# Editing a nanobody against a bacterial SPOR domain-containing protein

The target is a bacterial SPOR domain-containing protein.

Target sequence: MPDTSKIINGKKFMWDFVIYESKKEAQDLMQKFKDDGFEVELIEEENKYLLYTRRVVTEIVVEGEAPV

Starting nanobody, numbered sequentially rather than by an antibody scheme: DVQLVESGGGLVQPGGSLRLSCAASGDILVILIMGWYRQAPGKQRELVATISYYGIAKYADSVKGRFTISRDNAKNTVYLQMNSLRPEDTAVYYCNAVGYLGPDDIGEYWGQGTLVTVSS

Modelled complex:
């Protein structure tokens, strides 16, 4: 169905695996993702909405970061 | 690398309950979606339930109202609470996860499976 990943502005984004019926809901979840450190692109297809995410910086990568 | 380890399978009587767990371990950045699939002998593997990063769940029609999927993002763990079990729920249950290993590195992972037998 939707592409599992896309190249957007030269960066690889991954679909969040939800098809949103409401733009409002998609926008709300997009903001939550952004607040959690994701880059997110909203794509509209046939009156449905998709979120393509990319993790730029994460606290999980902390294990590759020097511990304090 | 990433490993998914299922637990909680077993033998249970019709009408009983089981709770499956699946923990993801290894070098994983983020898991976007986790899910449970099942395969009975001689049948194709079928979707049971999925749960998105922020907890949006979807279920196969055959399990709606009886099974509940949940996840704990801090532990990279997904659960399947199975109530009102029926003999037709007998199958090997597989955990599935899709997510990031790194910013440009996307992977899909499967567990080895856990057997659920519903029989008198």
């Amino acid at each position: 169905m939707p592409d599992t990943s896309k190249i957007i502005n030269g960066k690889k984004f991954m679909w969040d695996f939800v098809i949103y019926e409401s733009k409002k809901e998609a926008q709300d979840l997009m903001q939550k993702f952004k607040d959690d450190g994701f880059e997110v692109e909203l794509i509209e297809e046939e009156n449905k909405y998709l979120l393509y995410t990319r993790r730029v910086v994460t606290e999980i990568v902390v294990e590759g970061e020097a511990p304090v | 690398d990433v490993q998914l380890v299922e637990s909680g399978g077993g033998l249970v009587q019709p009408g009983g309950s089981l709770r499956l767990s699946c923990a993801a371990s290894g070098d994983i950045l983020v898991i976007l979606i986790m899910g449970w699939y099942r395969q009975a002998p001689g049948k194709q593997r079928e979707l049971v339930a999925t749960i998105s990063y922020y907890g949006i769940a979807k279920y196969a029609d055959s399990v709606k109202g009886r099974f509940t999927i949940s996840r704990d993002n801090a532990k990279n763990t997904v659960y399947l609470q199975m109530n009102s079990l029926r003999p037709e729920d007998t199958a090997v249950y597989y955990c599935n996860a899709v997510g990031y290993l790194g910013p440009d590195d996307i992977g899909e992972y499967w567990g080895q499976g856990t057997l659920v037998t519903v029989s008198s």

All structures and binding outcomes here were computed, not measured.

## Step 1: S52R+D104Y

S52R+D104Y was predicted to be tolerated, but brought no gain, so the starting design remained the current lead. In CDR2, serine had only grazed the target, whereas arginine lay against target F17 and V18 and hydrogen-bonded to the F17 backbone. In CDR3, tyrosine gave up the aspartate's salt bridge to target R54 and found no lasting partner. Gain and loss may have cancelled.

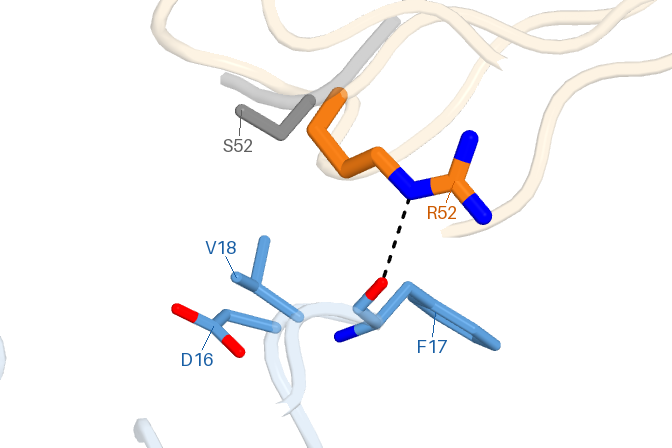
S52R beside target D16, F17 and V18, with the old side chain in gray, the new one in orange and target residues in blue. These views use one predicted model apiece and draw its polar contacts as dashes; the text goes by what most predictions agree on, which may be fewer bonds.

## Step 2: L32P+Y54K

With L32P+Y54K, the nanobody was less likely to bind, by the model. Proline in CDR1 traded target M14 for D16 and F17. Lysine in CDR2 still reached the target helix at L29, K32 and F33, but replaced the tyrosine's hydrogen bonds with a salt bridge to D36. The whole pose shifted, and either edit could have been responsible.

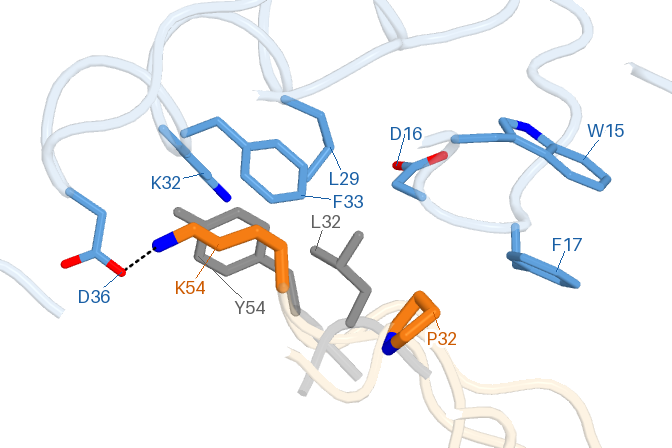
L32P+Y54K among target D16, F17, L29, K32, F33 and D36.

## Step 3: G99K

The prediction for G99K was severely damaging. This CDR3 glycine had barely brushed target M14, and with lysine in its place the nanobody could not be positioned with any confidence, leaving no reliable contacts to interpret.

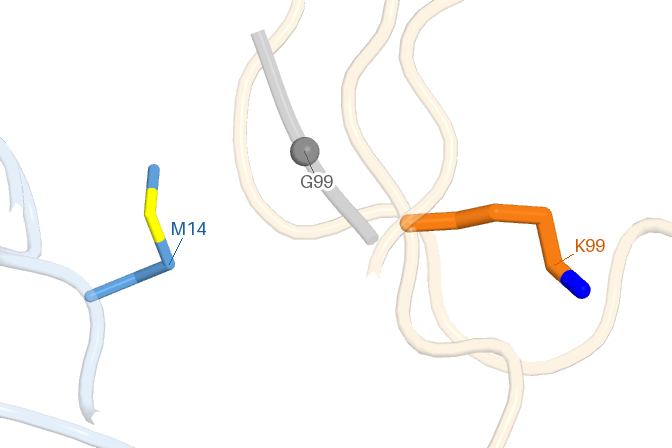
G99K near target M14.

## Step 4: G99D

G99D left the design far less likely to bind, by the model. Aspartate made no stable contact, while binder V98 and Y100 lost interactions with target M14. Since both charges fared badly, the loop may depend on glycine's small size or backbone freedom.

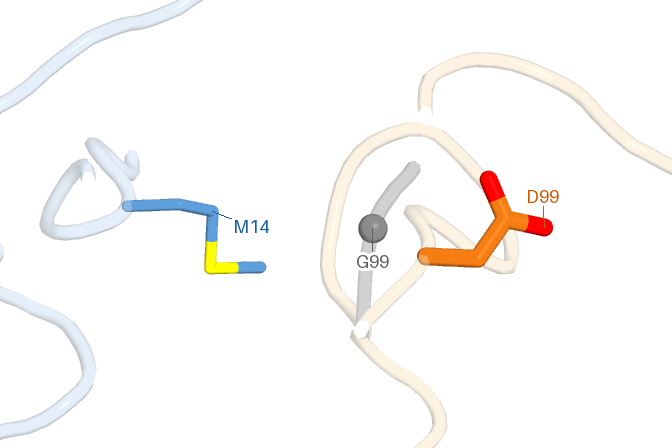
G99D near target M14.

## Step 5: I33L

I33L was predicted to be advantageous and became the current lead. Both side chains rested against target F17 from CDR1, so the contacts did not explain the gain. Leucine branches farther from the backbone and may simply have fitted the ring better.

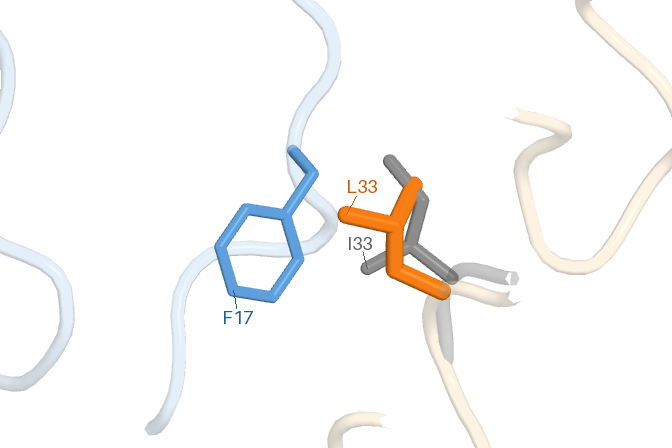
I33L against target F17.

## Step 6: L29Q+L32Y

L29Q+L32Y came out as damaging in the prediction. In CDR1, glutamine exchanged leucine's packing on target R55 and V57 for a backbone hydrogen bond to R55. Tyrosine kept target M14 and F17, added D16 and hydrogen-bonded to T53, while binder Y100 lost its own bonds to that threonine. The tyrosines may have competed, though the cost could also have come from L29Q.

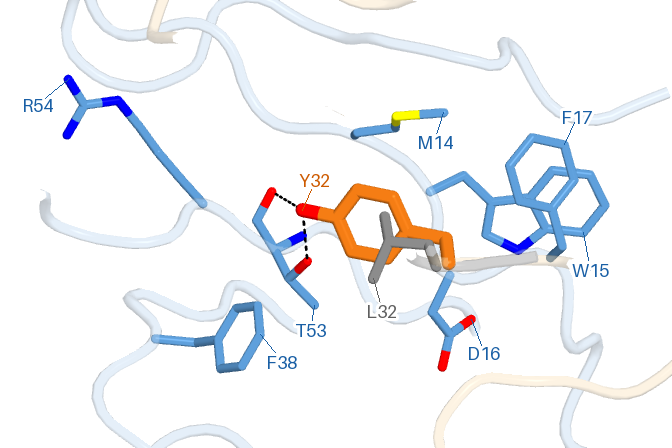
L32Y among target M14, D16, F17 and T53.

## Step 7: Y54D

By the model, Y54D made binding less likely. Tyrosine had spanned target L29, K32 and F33, hydrogen-bonding to the K32 backbone and to D36. Aspartate touched only L29 of these. It was probably too short to cover the helix, and its charge may have sat poorly near target D36.

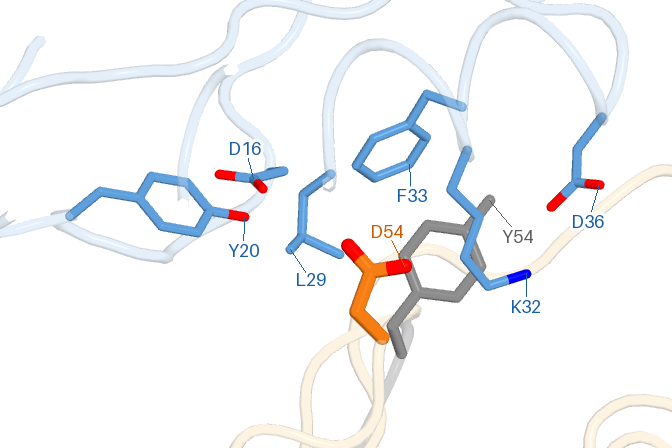
Y54D near target L29, K32, F33 and D36.

## Step 8: L33K+Y54V

L33K+Y54V was predicted to be damaging. Lysine still touched target F17, but brought a charge to a hydrophobic contact. Valine kept the packing on target L29, K32 and F33 without the tyrosine's hydrogen bonds, and binder Y53 picked up the bond to D36. The cost could not be assigned to either edit alone.

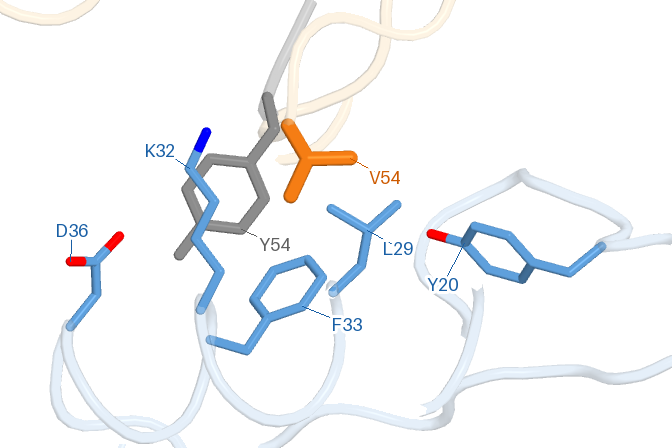
Y54V near target L29, K32, F33 and D36.

## Step 9: V98K+I106L

The design carrying V98K+I106L was more likely to bind, by the model, and became the current lead, keeping I33L. In CDR3, lysine retained valine's contact with target F17 but let go of M14, while leucine lay against target K12 and M14 as isoleucine had. Binder Y100 also lost hydrogen bonds to the target backbone. These contacts did not account for the improvement, and neither edit was tried alone.

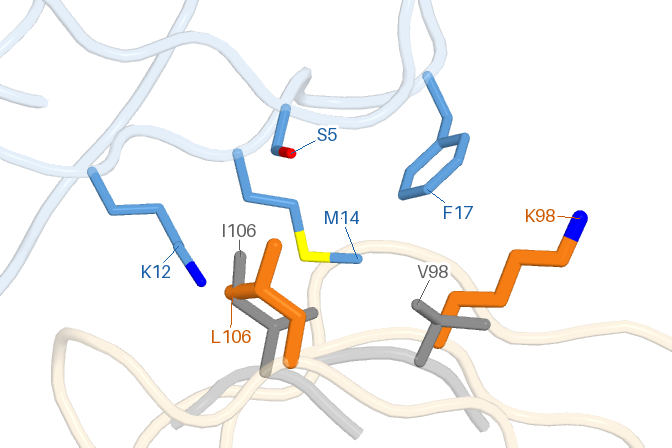
V98K+I106L beside target K12, M14 and F17.

## Step 10: P103V

P103V was tolerated in the prediction, and the current lead stayed. The CDR3 proline had touched target V56 and hydrogen-bonded through its backbone to R54. Valine lost that bond but packed against both residues, apparently an even trade.

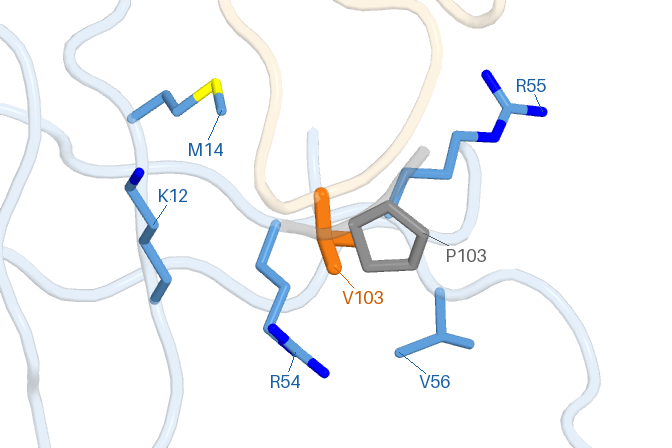
P103V beside target R54 and V56.

## Step 11: Y53F

Y53F left the design about as likely to bind, by the model, and was not carried forward. Phenylalanine sat against target F33 and F38 just as the CDR2 tyrosine had, suggesting that the hydroxyl contributed little at this aromatic patch.

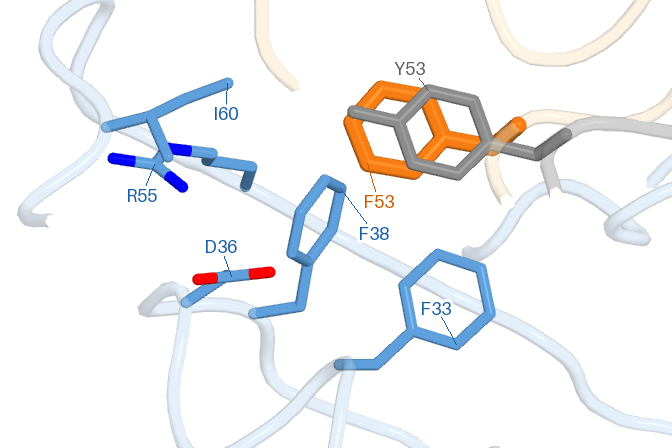
Y53F against target F33 and F38.

## Step 12: L32Q

L32Q was predicted to be tolerated, without displacing the current lead. Glutamine preserved leucine's contacts with target M14 and F17, extended to D16 and F33, and hydrogen-bonded to T53. Binder Y100 lost its bond to that threonine, so the new bond may merely have replaced an old one.

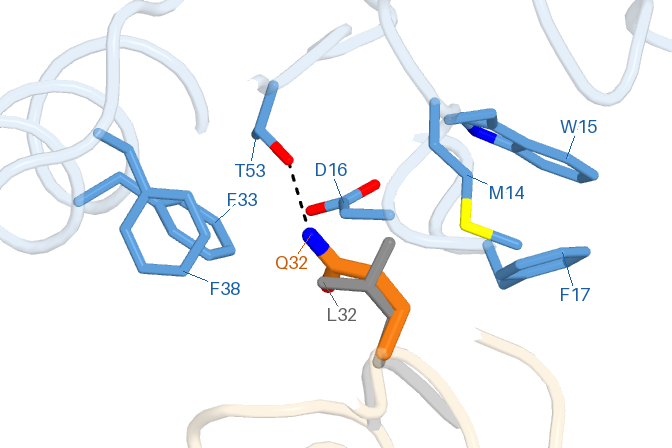
L32Q among target M14, D16, F17, F33 and T53.

## Step 13: L29K+D104A

L29K+D104A made the nanobody less likely to bind, by the model. Lysine lost leucine's hold on target V57, alanine lost the salt bridge to target R54, and neither found a steady replacement. Binder P103 also came away from target R54 and V56. Losing the salt bridge had been tolerated in step 1, which cast some suspicion on L29K without isolating it.

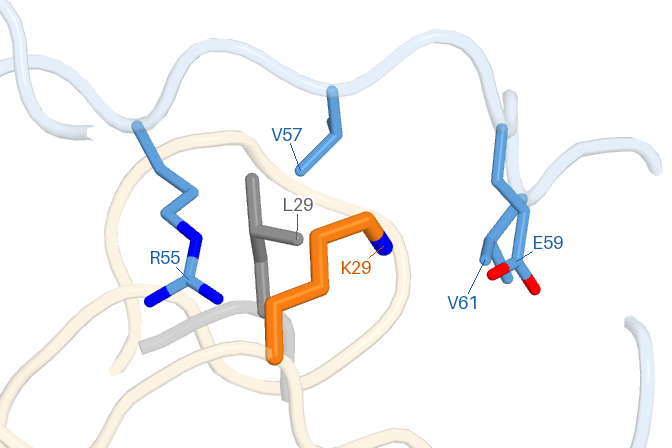
L29K near target R55 and V57.

## Step 14: Y53I

The model predicted Y53I to be damaging. Isoleucine reached target F33 but no longer F38, and neighboring binder Y54 lost its hydrogen bond to the F33 backbone. A branched aliphatic side chain seemed unable to bridge the phenylalanines as a ring had.

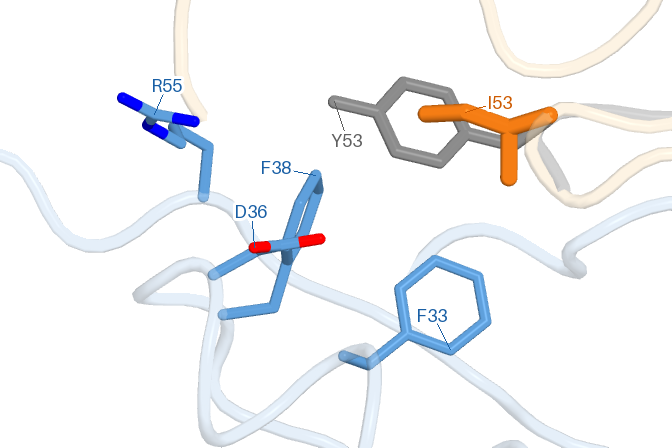
Y53I near target F33 and F38.

## Step 15: L29D

L29D was damaging, according to the prediction. Aspartate formed a salt bridge with target R55 but gave up leucine's contact with V57, and binder P103 lost its grip on target R54 and V56. Together with the glutamine and lysine variants, this suggested that hydrophobic packing was worth more here than a polar interaction.

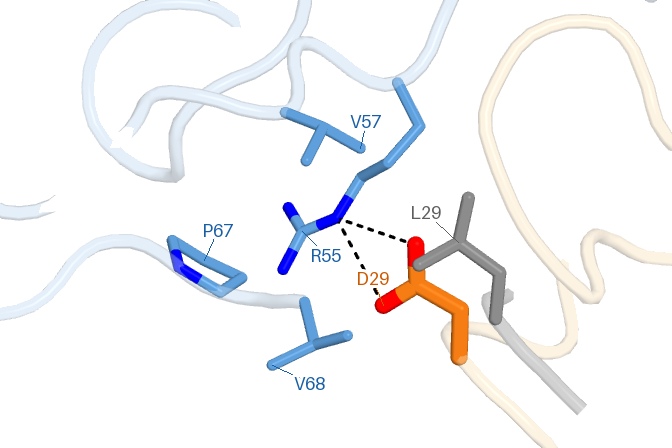
L29D near target R55 and V57.

## Step 16: Y53T

With Y53T, binding was far less likely, by the model. Like isoleucine, threonine kept target F33 and lost F38, and binder Y54 again lost its bond to the F33 backbone. Being smaller and more polar, threonine probably covered the aromatic patch even less well.

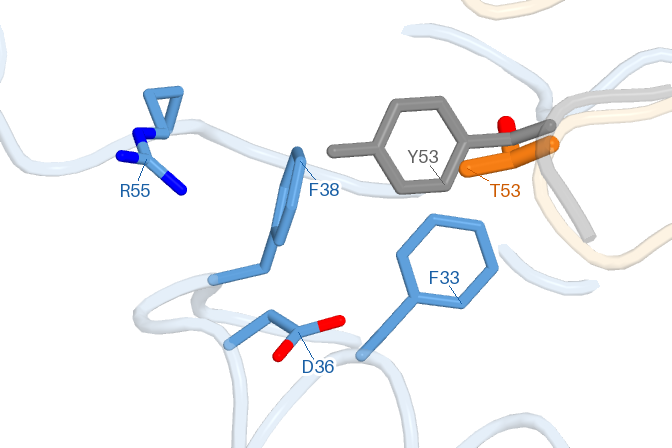
Y53T near target F33 and F38.

## Step 17: S52V

S52V was predicted to be damaging. Valine pressed against target F17 and V18, where serine had only skimmed V18, while binder P103 lost target V56. The contacts gave no clear reason for the decline. Size alone seemed an unlikely cause, since arginine had been accommodated in step 1.

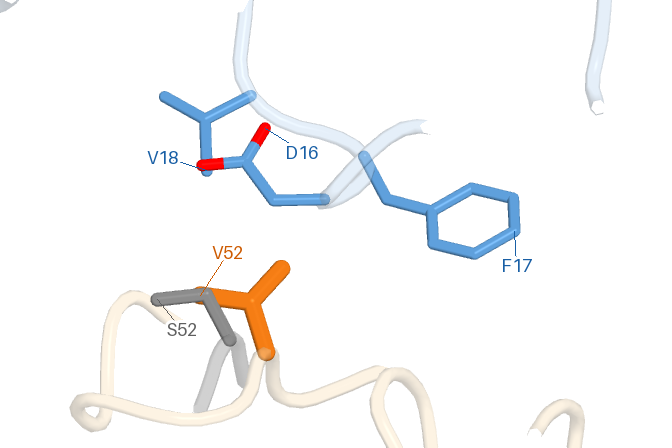
S52V beside target D16, F17 and V18.

## Step 18: M34W

By the model, M34W was tolerated, and the current lead was unchanged. Neither methionine nor tryptophan made steady contact with the target from this CDR1 position, which probably explained the lack of effect.

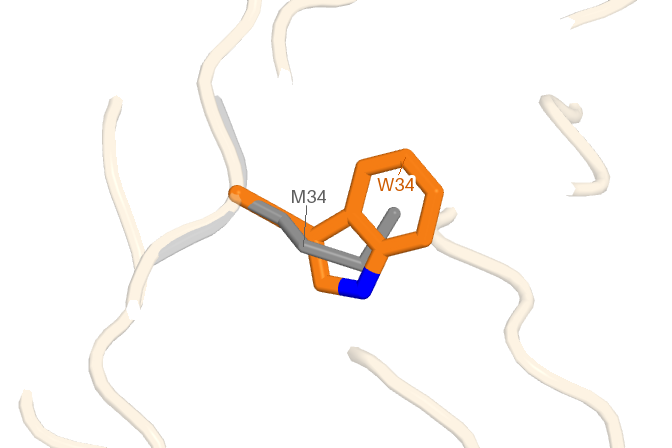
M34W, with no target residue close enough to be drawn.

## Step 19: Y100R

Y100R was predicted to be advantageous and became the current lead. The CDR3 tyrosine had packed against target M14 and R54 and hydrogen-bonded to T53 and the R55 backbone. Arginine instead lay along target R54 and V56 and bonded to the backbone of K12. Binder D104 also bonded to K12, through its own backbone, and gave up its salt bridge to R54. This new anchoring may have outweighed having a positive charge close to target R54.

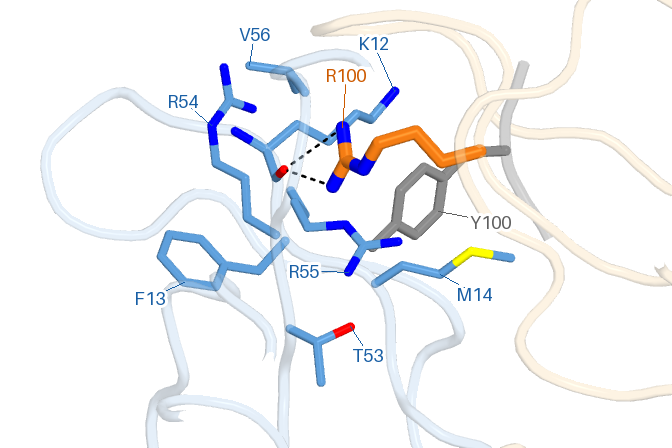
Y100R among target K12, M14, T53, R54, R55 and V56.

## What this target wants from a binder

The best design carried I33L+V98K+Y100R+I106L. By the model it was far more likely to bind than the starting nanobody, and its interface was predicted with confidence.

Final sequence: DVQLVESGGGLVQPGGSLRLSCAASGDILVILLMGWYRQAPGKQRELVATISYYGIAKYADSVKGRFTISRDNAKNTVYLQMNSLRPEDTAVYYCNAKGRLGPDDLGEYWGQGTLVTVSS

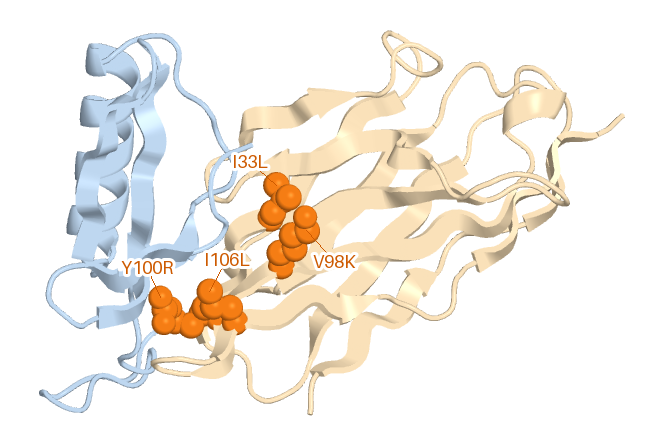
The whole final complex, with the target in pale blue, the binder in pale orange and the side chains that differ from the start as orange spheres.

In CDR2, the predictions favored an aromatic ring at binder position 53, either tyrosine or phenylalanine, to span target F33 and F38. They favored tyrosine at 54, lying along the target helix and hydrogen-bonding to D36 and the backbone. Binder I56, which covered target V18, was never varied.

In CDR1, they favored leucine at 29, which ended up against target V56, and leucine at 33 against target F17. Position 32 accepted leucine or glutamine over target M14 and F17. Binder V30, against target F38 and R55, went untested.

In CDR3, they favored glycine at 99 and arginine at 100, reaching the backbone of target K12. Binder K98 against target F17 and L106 against target K12 and M14 were supported only as a pair. Position 103 accepted proline or valine beside target V56, and the salt bridge from binder D104 appeared dispensable.

The predictions argued against a charged residue at binder position 99, small or branched replacements for the rings at 53 and 54, polar or charged residues at 29, and valine at 52. An added salt bridge or extra packing did not by itself make a design more likely to bind.